# Shaping a three-helix minibinder against an HTH domain

The target is a DNA-binding helix-turn-helix (HTH) domain-containing protein from an Acidobacteriota bacterium, possibly one domain of a longer chain. The site lies mainly along its first two helices and the loop between them. Every structure and binding outcome here comes from computation rather than measurement.

Target sequence: MRNRLEMIIAEMLEMGIRLPLARKDFEKAYLRLALEKNHGHRLATARSLGIHRNTLKNKLVKHRLSAISGNGKGRVRRAGEADSPRRKN

Starting binder: SPRAENIFKRLKDLENEVIDEIRRAKKSGDIDEKKIAELKEMLVEVVMLIISLAEYVGGNSPEIKKAAEKAIKVLLN

Structure prediction before any mutation:
């Protein structure tokens, strides 16, 4: 499989096809489907992706996906924990 | 473009073969996590090439969208 993939990559490079443009569209689709799998829960989504919740927040803003993460309040949980998201300017 | 269509077919075939290998590896009685991670990295490469080809030809066909979503669903499991 690796040899076939490398031959295709070489052909696409000869055609002048650039990979950086594809990463943006792929990342958007990946984040959208990850949110769907986690029912819009940002913290659960960030954990399933292996990234910090603030990293996910920034990526959702970048791709204009912030509205999709809906009102998915999951299971009730504990009192007393401050849940202020971290913000960076 | 016959060249782009040929490359797209070969990428779809490769995507399906990688997905099948991931599924077989997950059904093994002795799951090899390193092998699954390597296969998932290859699946990402294949999907990125499919999307790059689609952008190059100026199209966002339903076929290309389906191929990317199929792979992403496997990656998320």
């Amino acid at each position: 499989m690796r040899n076939r993939l490398e031959m295709i990559i070489a052909e696409m490079l000869e055609m002048g096809i650039r990979l950086p443009l594809a990463r943006k569209d792929f990342e958007k689709a990946y984040l959208r489907l990850a949110l769907e799998k986690n029912h819009g829960h940002r913290l659960a989504t960030a954990r399933s992706l292996g990234i910090h919740r603030n990293t996910l927040k920034n990526k959702l803003v970048k791709h204009r996906l912030s509205a999709i993460s809906g009102n998915g309040k999951g299971r009730v949980r504990r009192a007393g924990e401050a849940d202020s998201p971290r913000r960076k300017n | 473009s016959p060249r782009a269509e040929n490359i797209f077919k070969r990428l779809k075939d490769l995507e399906n073969e990688v997905i099948d290998e991931i599924r077989r590896a997950k059904k093994s009685g002795d799951i090899d996590e390193k092998k699954i991670a390597e296969l998932k990295e290859m699946l990402v490469e294949v999907v990125m090439l499919i999307i790059s080809l689609a952008e190059y030809v100026g199209g966002n066909s339903p076929e290309i969208k389906k191929a990317a979503e199929k792979a992403i669903k496997v990656l998320l499991n």

The 77-residue binder begins without a reliably modelled position on the target. Each variant carries substitutions in the binder and is compared with the incumbent, the best design so far.

## The binder's three helices

Leu11 to Ile in helix 1, with Leu53 to Val in helix 2, leaves computed binding about the same. Both introduce β-branched hydrophobic side chains, but the placement remains too uncertain to assign contacts. Neither is kept.

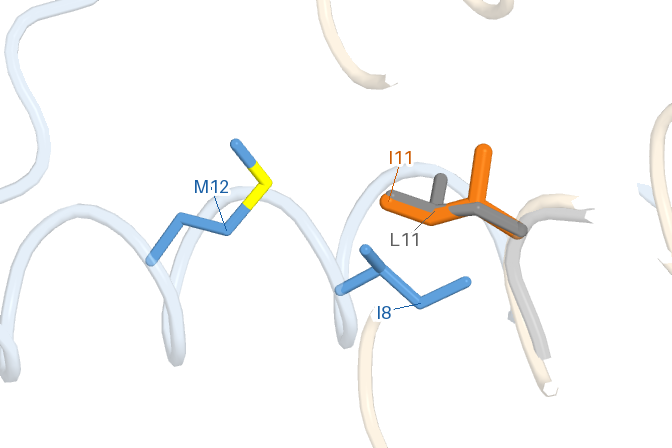
Leu11 to Ile near target Ile8 and Met12, with the old side chain gray, the new one orange and target residues blue. Throughout, dashed lines are the polar contacts of just the one model drawn; a bond that most other predictions lack is treated as absent in the text.

Ile72 to Met, in helix 3, also leaves computed binding essentially unchanged. The more flexible side chain does not settle the docking, and the starting design stays.

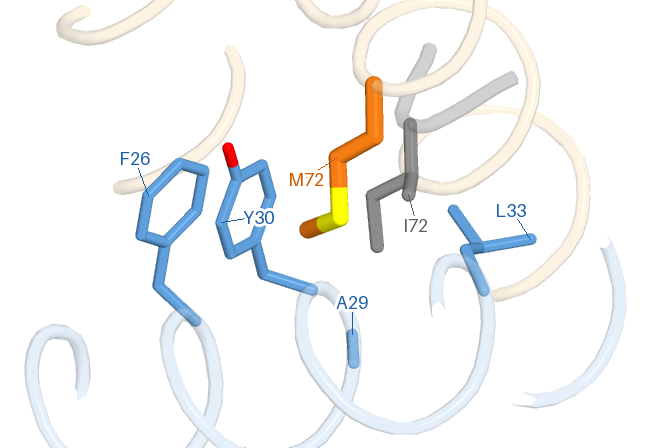
Ile72 to Met, with target Phe26, Ala29, Tyr30 and Leu33.

## Charged residues along the site

With Glu17 to Asp, in helix 1, the binder is predicted to bind more tightly. A credible complex emerges, in which Asp17 forms a salt bridge with target Arg4. Glutamate carries the same charge, so the shorter reach may suit this spot. This variant becomes the incumbent.

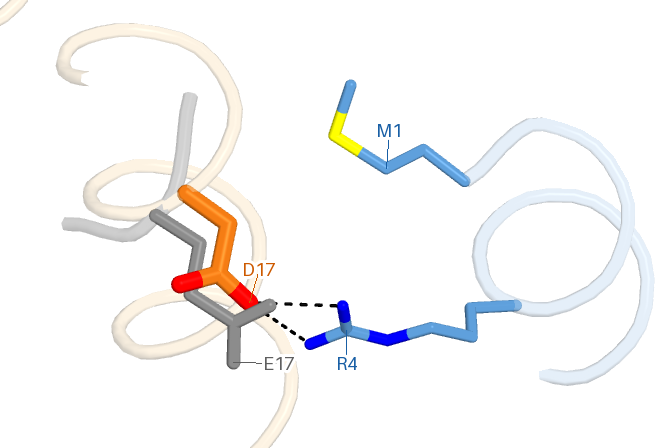
Glu17 to Asp, with target Met1 and Arg4.

Met48 to Ile and Glu55 to Tyr, both in helix 2, send computed binding up. Met48 touched target Ala22, Arg23 and Phe26, whereas Ile48 keeps only Phe26. Glu55 sat near the similarly charged target Asp25, while Tyr55 rests against it and forms a hydrogen bond. Relieving that repulsion plausibly helps, although the two effects cannot be separated. Both substitutions are carried forward.

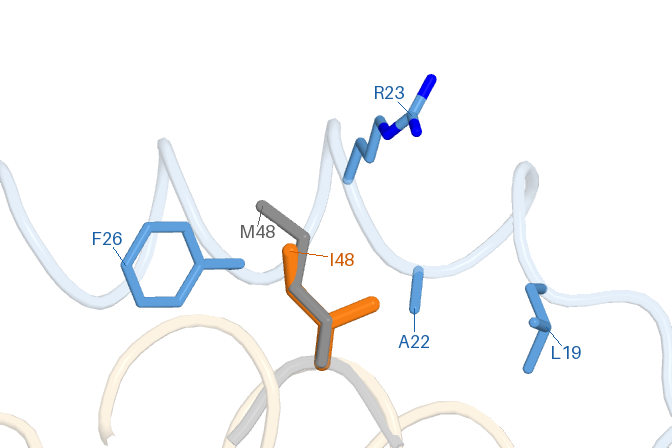
Met48 to Ile, with target Leu19, Ala22, Arg23 and Phe26.

Asp17 to Gln makes little difference to computed binding. The salt bridge to target Arg4 becomes a hydrogen bond, and Gln17 also meets target Met1, suggesting that a neutral polar group can serve here. Asp17 stays.

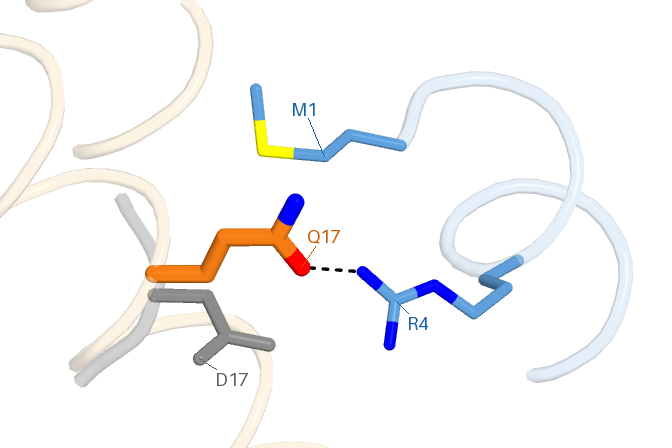
Asp17 to Gln, with target Met1 and Arg4.

## The hydrophobic surface around target Met12

Ser52 to Thr in helix 2, with Leu76 to His in helix 3, is expected to give a much weaker binder. Ser52 only grazed the target, while Thr52 presses against target Met12, Ile17 and Ala22. Leu76 lay against target Tyr30, Leu33 and Ala34, with a backbone hydrogen bond to Lys37, but polar His76 hardly engages that patch. Crowding at 52 or lost packing at 76 could be responsible, and neither substitution is kept.

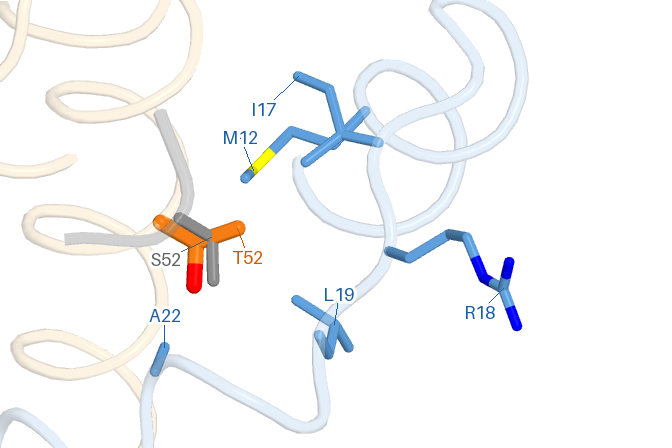
Ser52 to Thr, with target Met12, Ile17, Arg18, Leu19 and Ala22.

Ala4 to Leu and Leu11 to Met, in helix 1, leave computed binding roughly level. Leu4 makes fuller contact with target Met15, and Met11 reaches target Met12 as well as Ile8. However, binder Ile7 loses target Met12 and binder Tyr56 loses target Met15, so contacts seem merely to be redistributed. The incumbent stands.

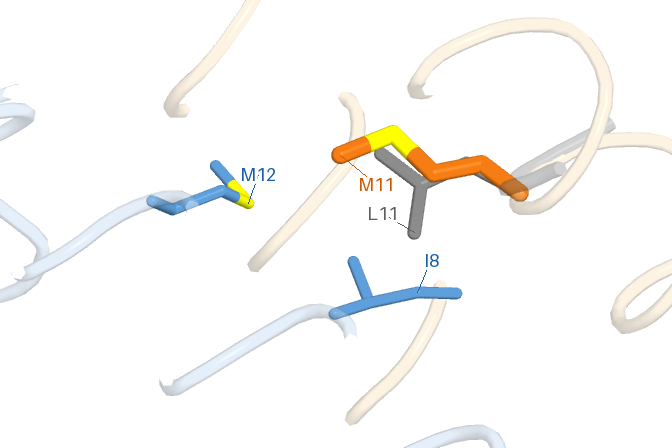
Leu11 to Met, with target Ile8 and Met12.

Computed binding goes up with Val18 to Leu in helix 1 and Leu49 to Ala in helix 2. Position 18 touches target Met1 before and after. Ala49 retains target Met12 but gives up Ile9 and Leu19, while binder Arg3 gains a salt bridge to target Glu11. A smaller residue at 49 may let the helices seat better, though Leu18 could also contribute. Both enter the incumbent.

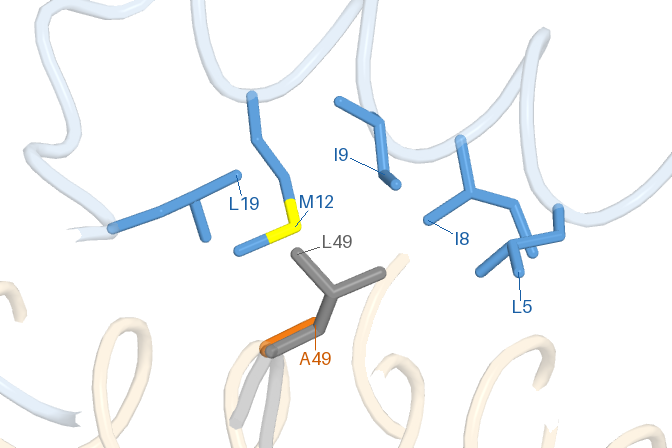
Leu49 to Ala, with target Leu5, Ile8, Ile9, Met12 and Leu19.

The variant with Ala49 to Leu and Ile51 to Phe, in helix 2, is predicted to bind more weakly. Leu49 regains target Ile9, and Phe51 adds target Ala29 to its contacts with Ala22, Asp25 and Phe26. Yet binder Ser52 loses target Leu19, hinting that the added bulk shifts the helix. The pair is dropped.

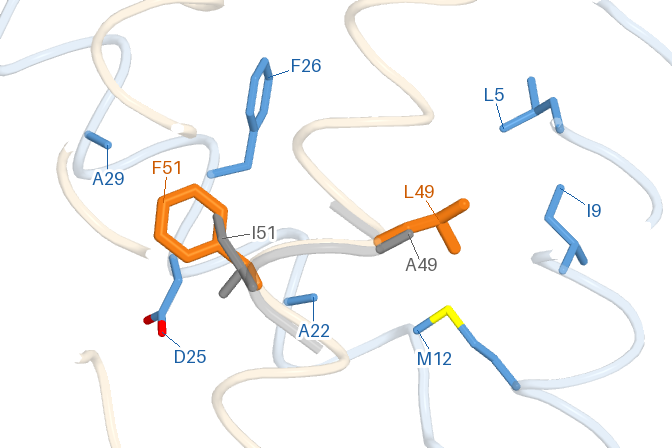
Ile51 to Phe and Ala49 to Leu, with target Leu5, Ile9, Met12, Ala22, Asp25, Phe26 and Ala29.

Pairing Ala49 to Leu with Tyr56 to Ala, also in helix 2, brings computed binding down. Ala56 keeps target Ile17 but no longer reaches Met15. Leu49 again touches target Ile9, binder Ser52 again loses target Leu19, and binder Arg3 loses its bridge to target Glu11. The repetition casts suspicion on Leu49, and the incumbent holds.

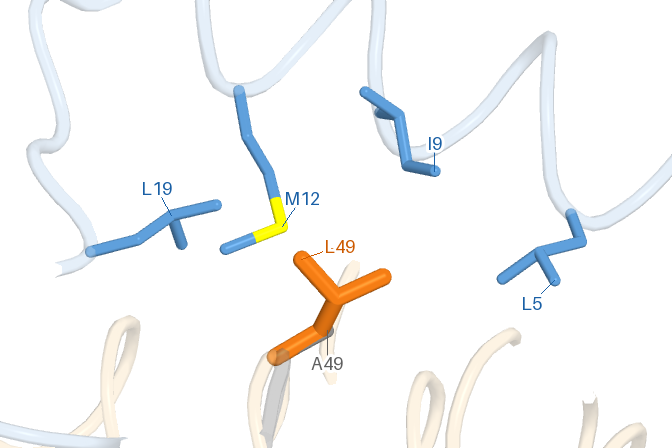
Ala49 to Leu, with target Leu5, Ile9, Met12 and Leu19.

## Helix 3 and the flanks of the interface

Tyr56 to Met, with Glu69 to Tyr in helix 3, yields what is expected to be a weaker binder. Met56 preserves the contacts with target Met15 and Ile17. Tyr69 still touches target Leu33 but, being uncharged, forfeits the salt bridge to target Arg32, a plausible source of the decline. Neither is adopted.

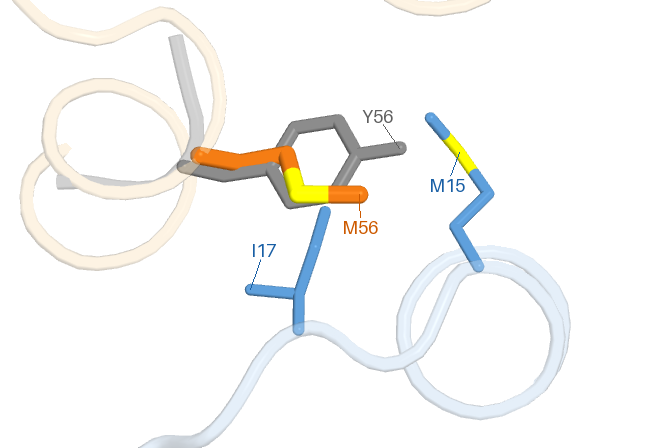
Tyr56 to Met, with target Met15 and Ile17.

With Glu69 to Met and Leu76 to Phe, computed binding goes down sharply, and the pair is discarded. Met69 loses the bridge to target Arg32 and only skims Leu33. Phe76 keeps leucine's contacts and leans on target Lys37 too. Distant contacts, including binder Arg3 with target Glu11, disappear, so the larger ring may displace the binder.

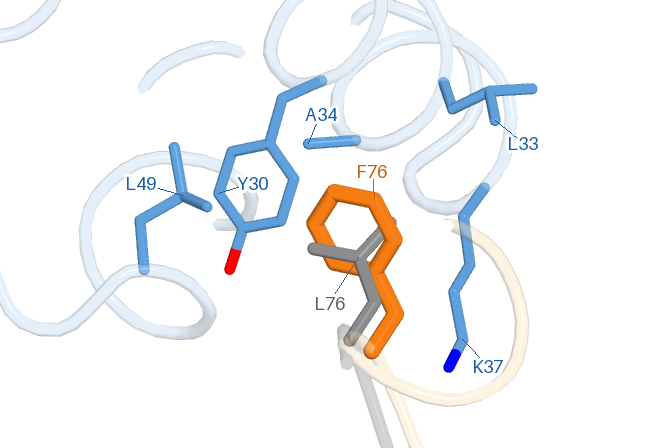
Leu76 to Phe, with target Tyr30, Leu33, Ala34, Lys37 and Leu49.

Leu11 to Phe, with Leu75 to Val in helix 3, is predicted to bind more weakly. Phe11 extends from target Ile8 to Met12, while the shorter Val75 loses target Phe26 and just brushes Tyr30. Uncovering Phe26 may cost more than the new ring supplies. Both leucines stay.

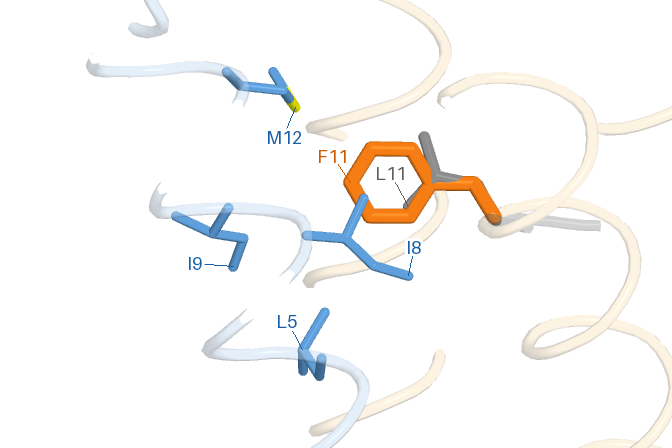
Leu11 to Phe, with target Leu5, Ile8, Ile9 and Met12.

A much weaker binder is expected from Leu11 to Ser with Leu76 to Phe. Small, polar Ser11 scarcely reaches target Ile8, and its neighbours Arg3, Ile7 and Arg10 each lose a contact. Phe76 still covers target Tyr30, Leu33 and Ala34 but lacks the backbone hydrogen bond to Lys37. Either substitution could be costly, and neither is retained.

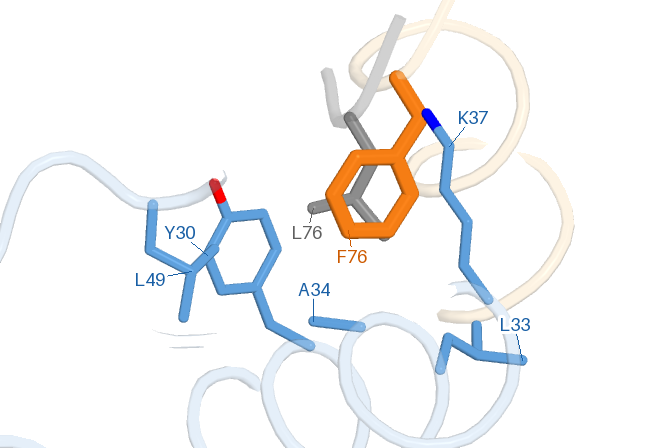
Leu76 to Phe in the Ser11 variant, with target Tyr30, Leu33, Ala34, Lys37 and Leu49.

## The middle helix and its neighbours

Leu14 to Gln in helix 1, with Ser52 to His, drives computed binding far down. Leu14 had nestled among target Met1, Arg4 and Leu5, and Ser52 against target Leu19. The variant cannot be docked reliably, perhaps because one substitution removes a hydrophobic anchor while the other crowds a tight space. It is set aside.

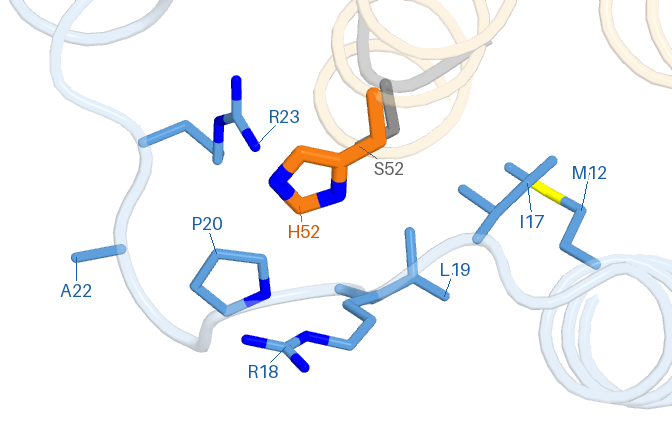
Ser52 to His, with target Met12, Ile17, Arg18, Leu19, Pro20, Ala22 and Arg23.

Together, Ile51 to Phe and Ser52 to Ala are predicted to make the binder bind more tightly. Phe51 trades target Ala22 for Ala29 while keeping Asp25 and Phe26, and Ala52 offers target Leu19 a small nonpolar partner. Binder Tyr55 loses its contacts with target Ala22 and Asp25, so these appear dispensable. Phe51 fared differently beside Leu49 and Ser52, suggesting that its neighbours matter. This becomes the incumbent.

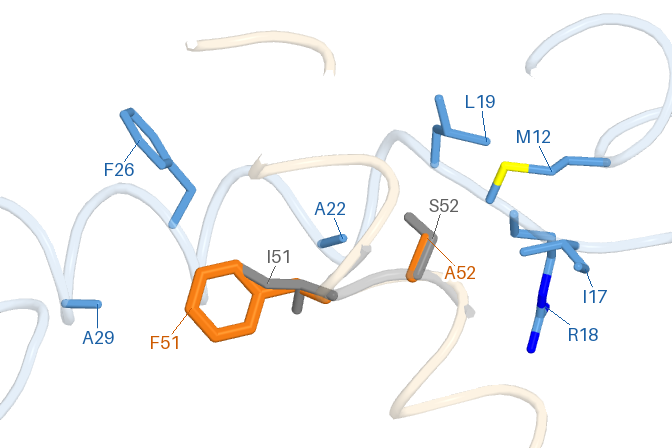
Ile51 to Phe and Ser52 to Ala, with target Met12, Ile17, Arg18, Leu19, Ala22, Phe26 and Ala29.

Computed binding goes down with Asp13 to Ser in helix 1 and Ala49 to Leu. Ser13 forms a hydrogen bond to target Arg4, which Asp13 only grazed. Leu49 once more reaches target Ile9 while position 52 loses target Leu19, consistent with leucine wedging the surfaces apart. Neither is kept.

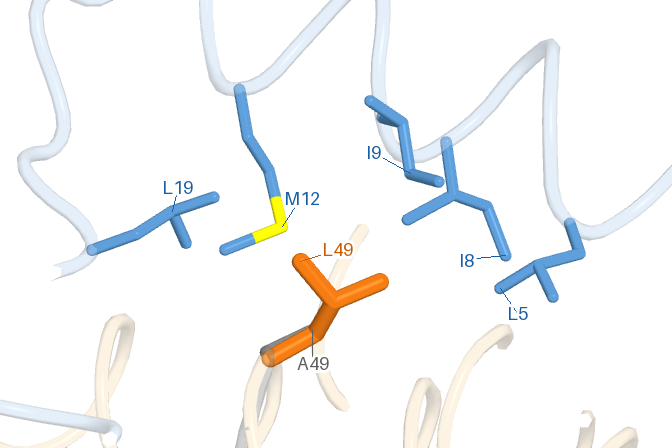
Ala49 to Leu, with target Leu5, Ile8, Ile9, Met12 and Leu19.

The variant carrying Met42 to Lys and Glu45 to Ala, in helix 2, is expected to be a weaker binder. Met42 lay across target Met1, Arg2 and Leu5, whereas charged Lys42 only skims Met1. Ala45 loses the salt bridge to target Arg23 and most of the contact with Leu5. Poorer hydrophobic cover may explain the decline, and the incumbent remains.

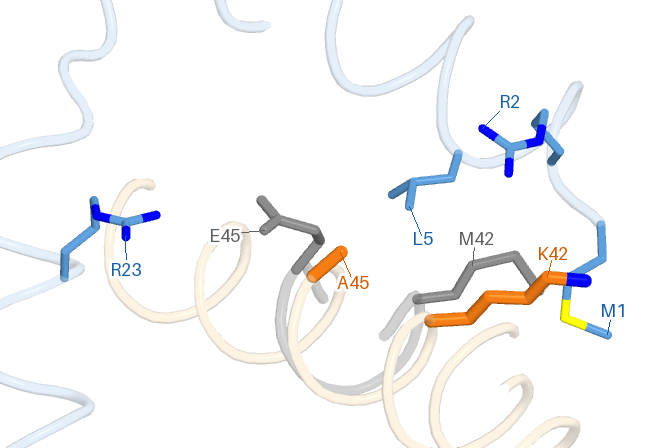
Met42 to Lys and Glu45 to Ala, with target Met1, Arg2, Leu5 and Arg23.

Glu45 to Thr with Tyr56 to Ala leaves computed binding about where it was. Thr45 gives up the bridge to target Arg23 but still touches Leu5, and Ala56 loses target Met15 while keeping Ile17. Neither lost contact seems essential, which points further toward Leu49 in its earlier pairing with Ala56. The incumbent is unchanged.

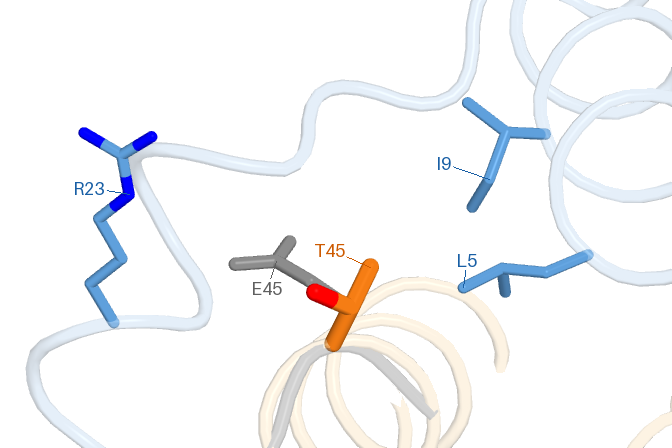
Glu45 to Thr, with target Leu5, Ile9 and Arg23.

## The assembled interface

The best design carries Asp17, Leu18, Ile48, Ala49, Phe51, Ala52 and Tyr55. It has a confidently modelled interface and is predicted to bind far more tightly than the start.

Final binder: SPRAENIFKRLKDLENDLIDEIRRAKKSGDIDEKKIAELKEMLVEVVIAIFALAYYVGGNSPEIKKAAEKAIKVLLN

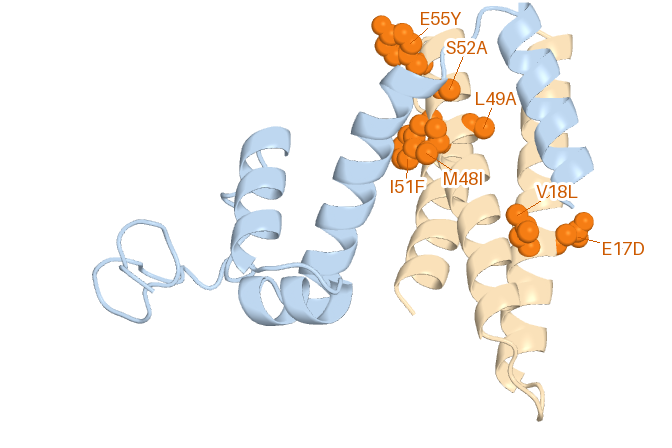
The final complex, with the target pale blue, the binder pale orange and side chains that differ from the start as orange spheres.

The predictions favor broad hydrophobic cover of both target helices. Binder Leu14, Leu18 and Met42 gather around target Met1, and binder Ile7 and Leu11 meet target Ile8. Binder Val44, Val47, Ile48, Phe51, Ile72 and Leu75 surround target Phe26, while binder Leu76 covers target Tyr30, Leu33 and Ala34. Between these patches, alanines at binder positions 49 and 52 appear to suit target Met12 and Leu19.

Around the edges, the predictions favor Asp or Gln at binder position 17 facing target Arg4, Glu69 facing target Arg32, and a neutral residue at 55 near target Asp25. Positions 45 and 56 seem more tolerant.

Although most substitutions were tested in pairs, the predictions argue against leucine at 49, bulk at 52, histidine or phenylalanine at 76, and polar residues at 11, 14 or 42. They favor side chains sized to their space, even when a larger one would touch more of the target.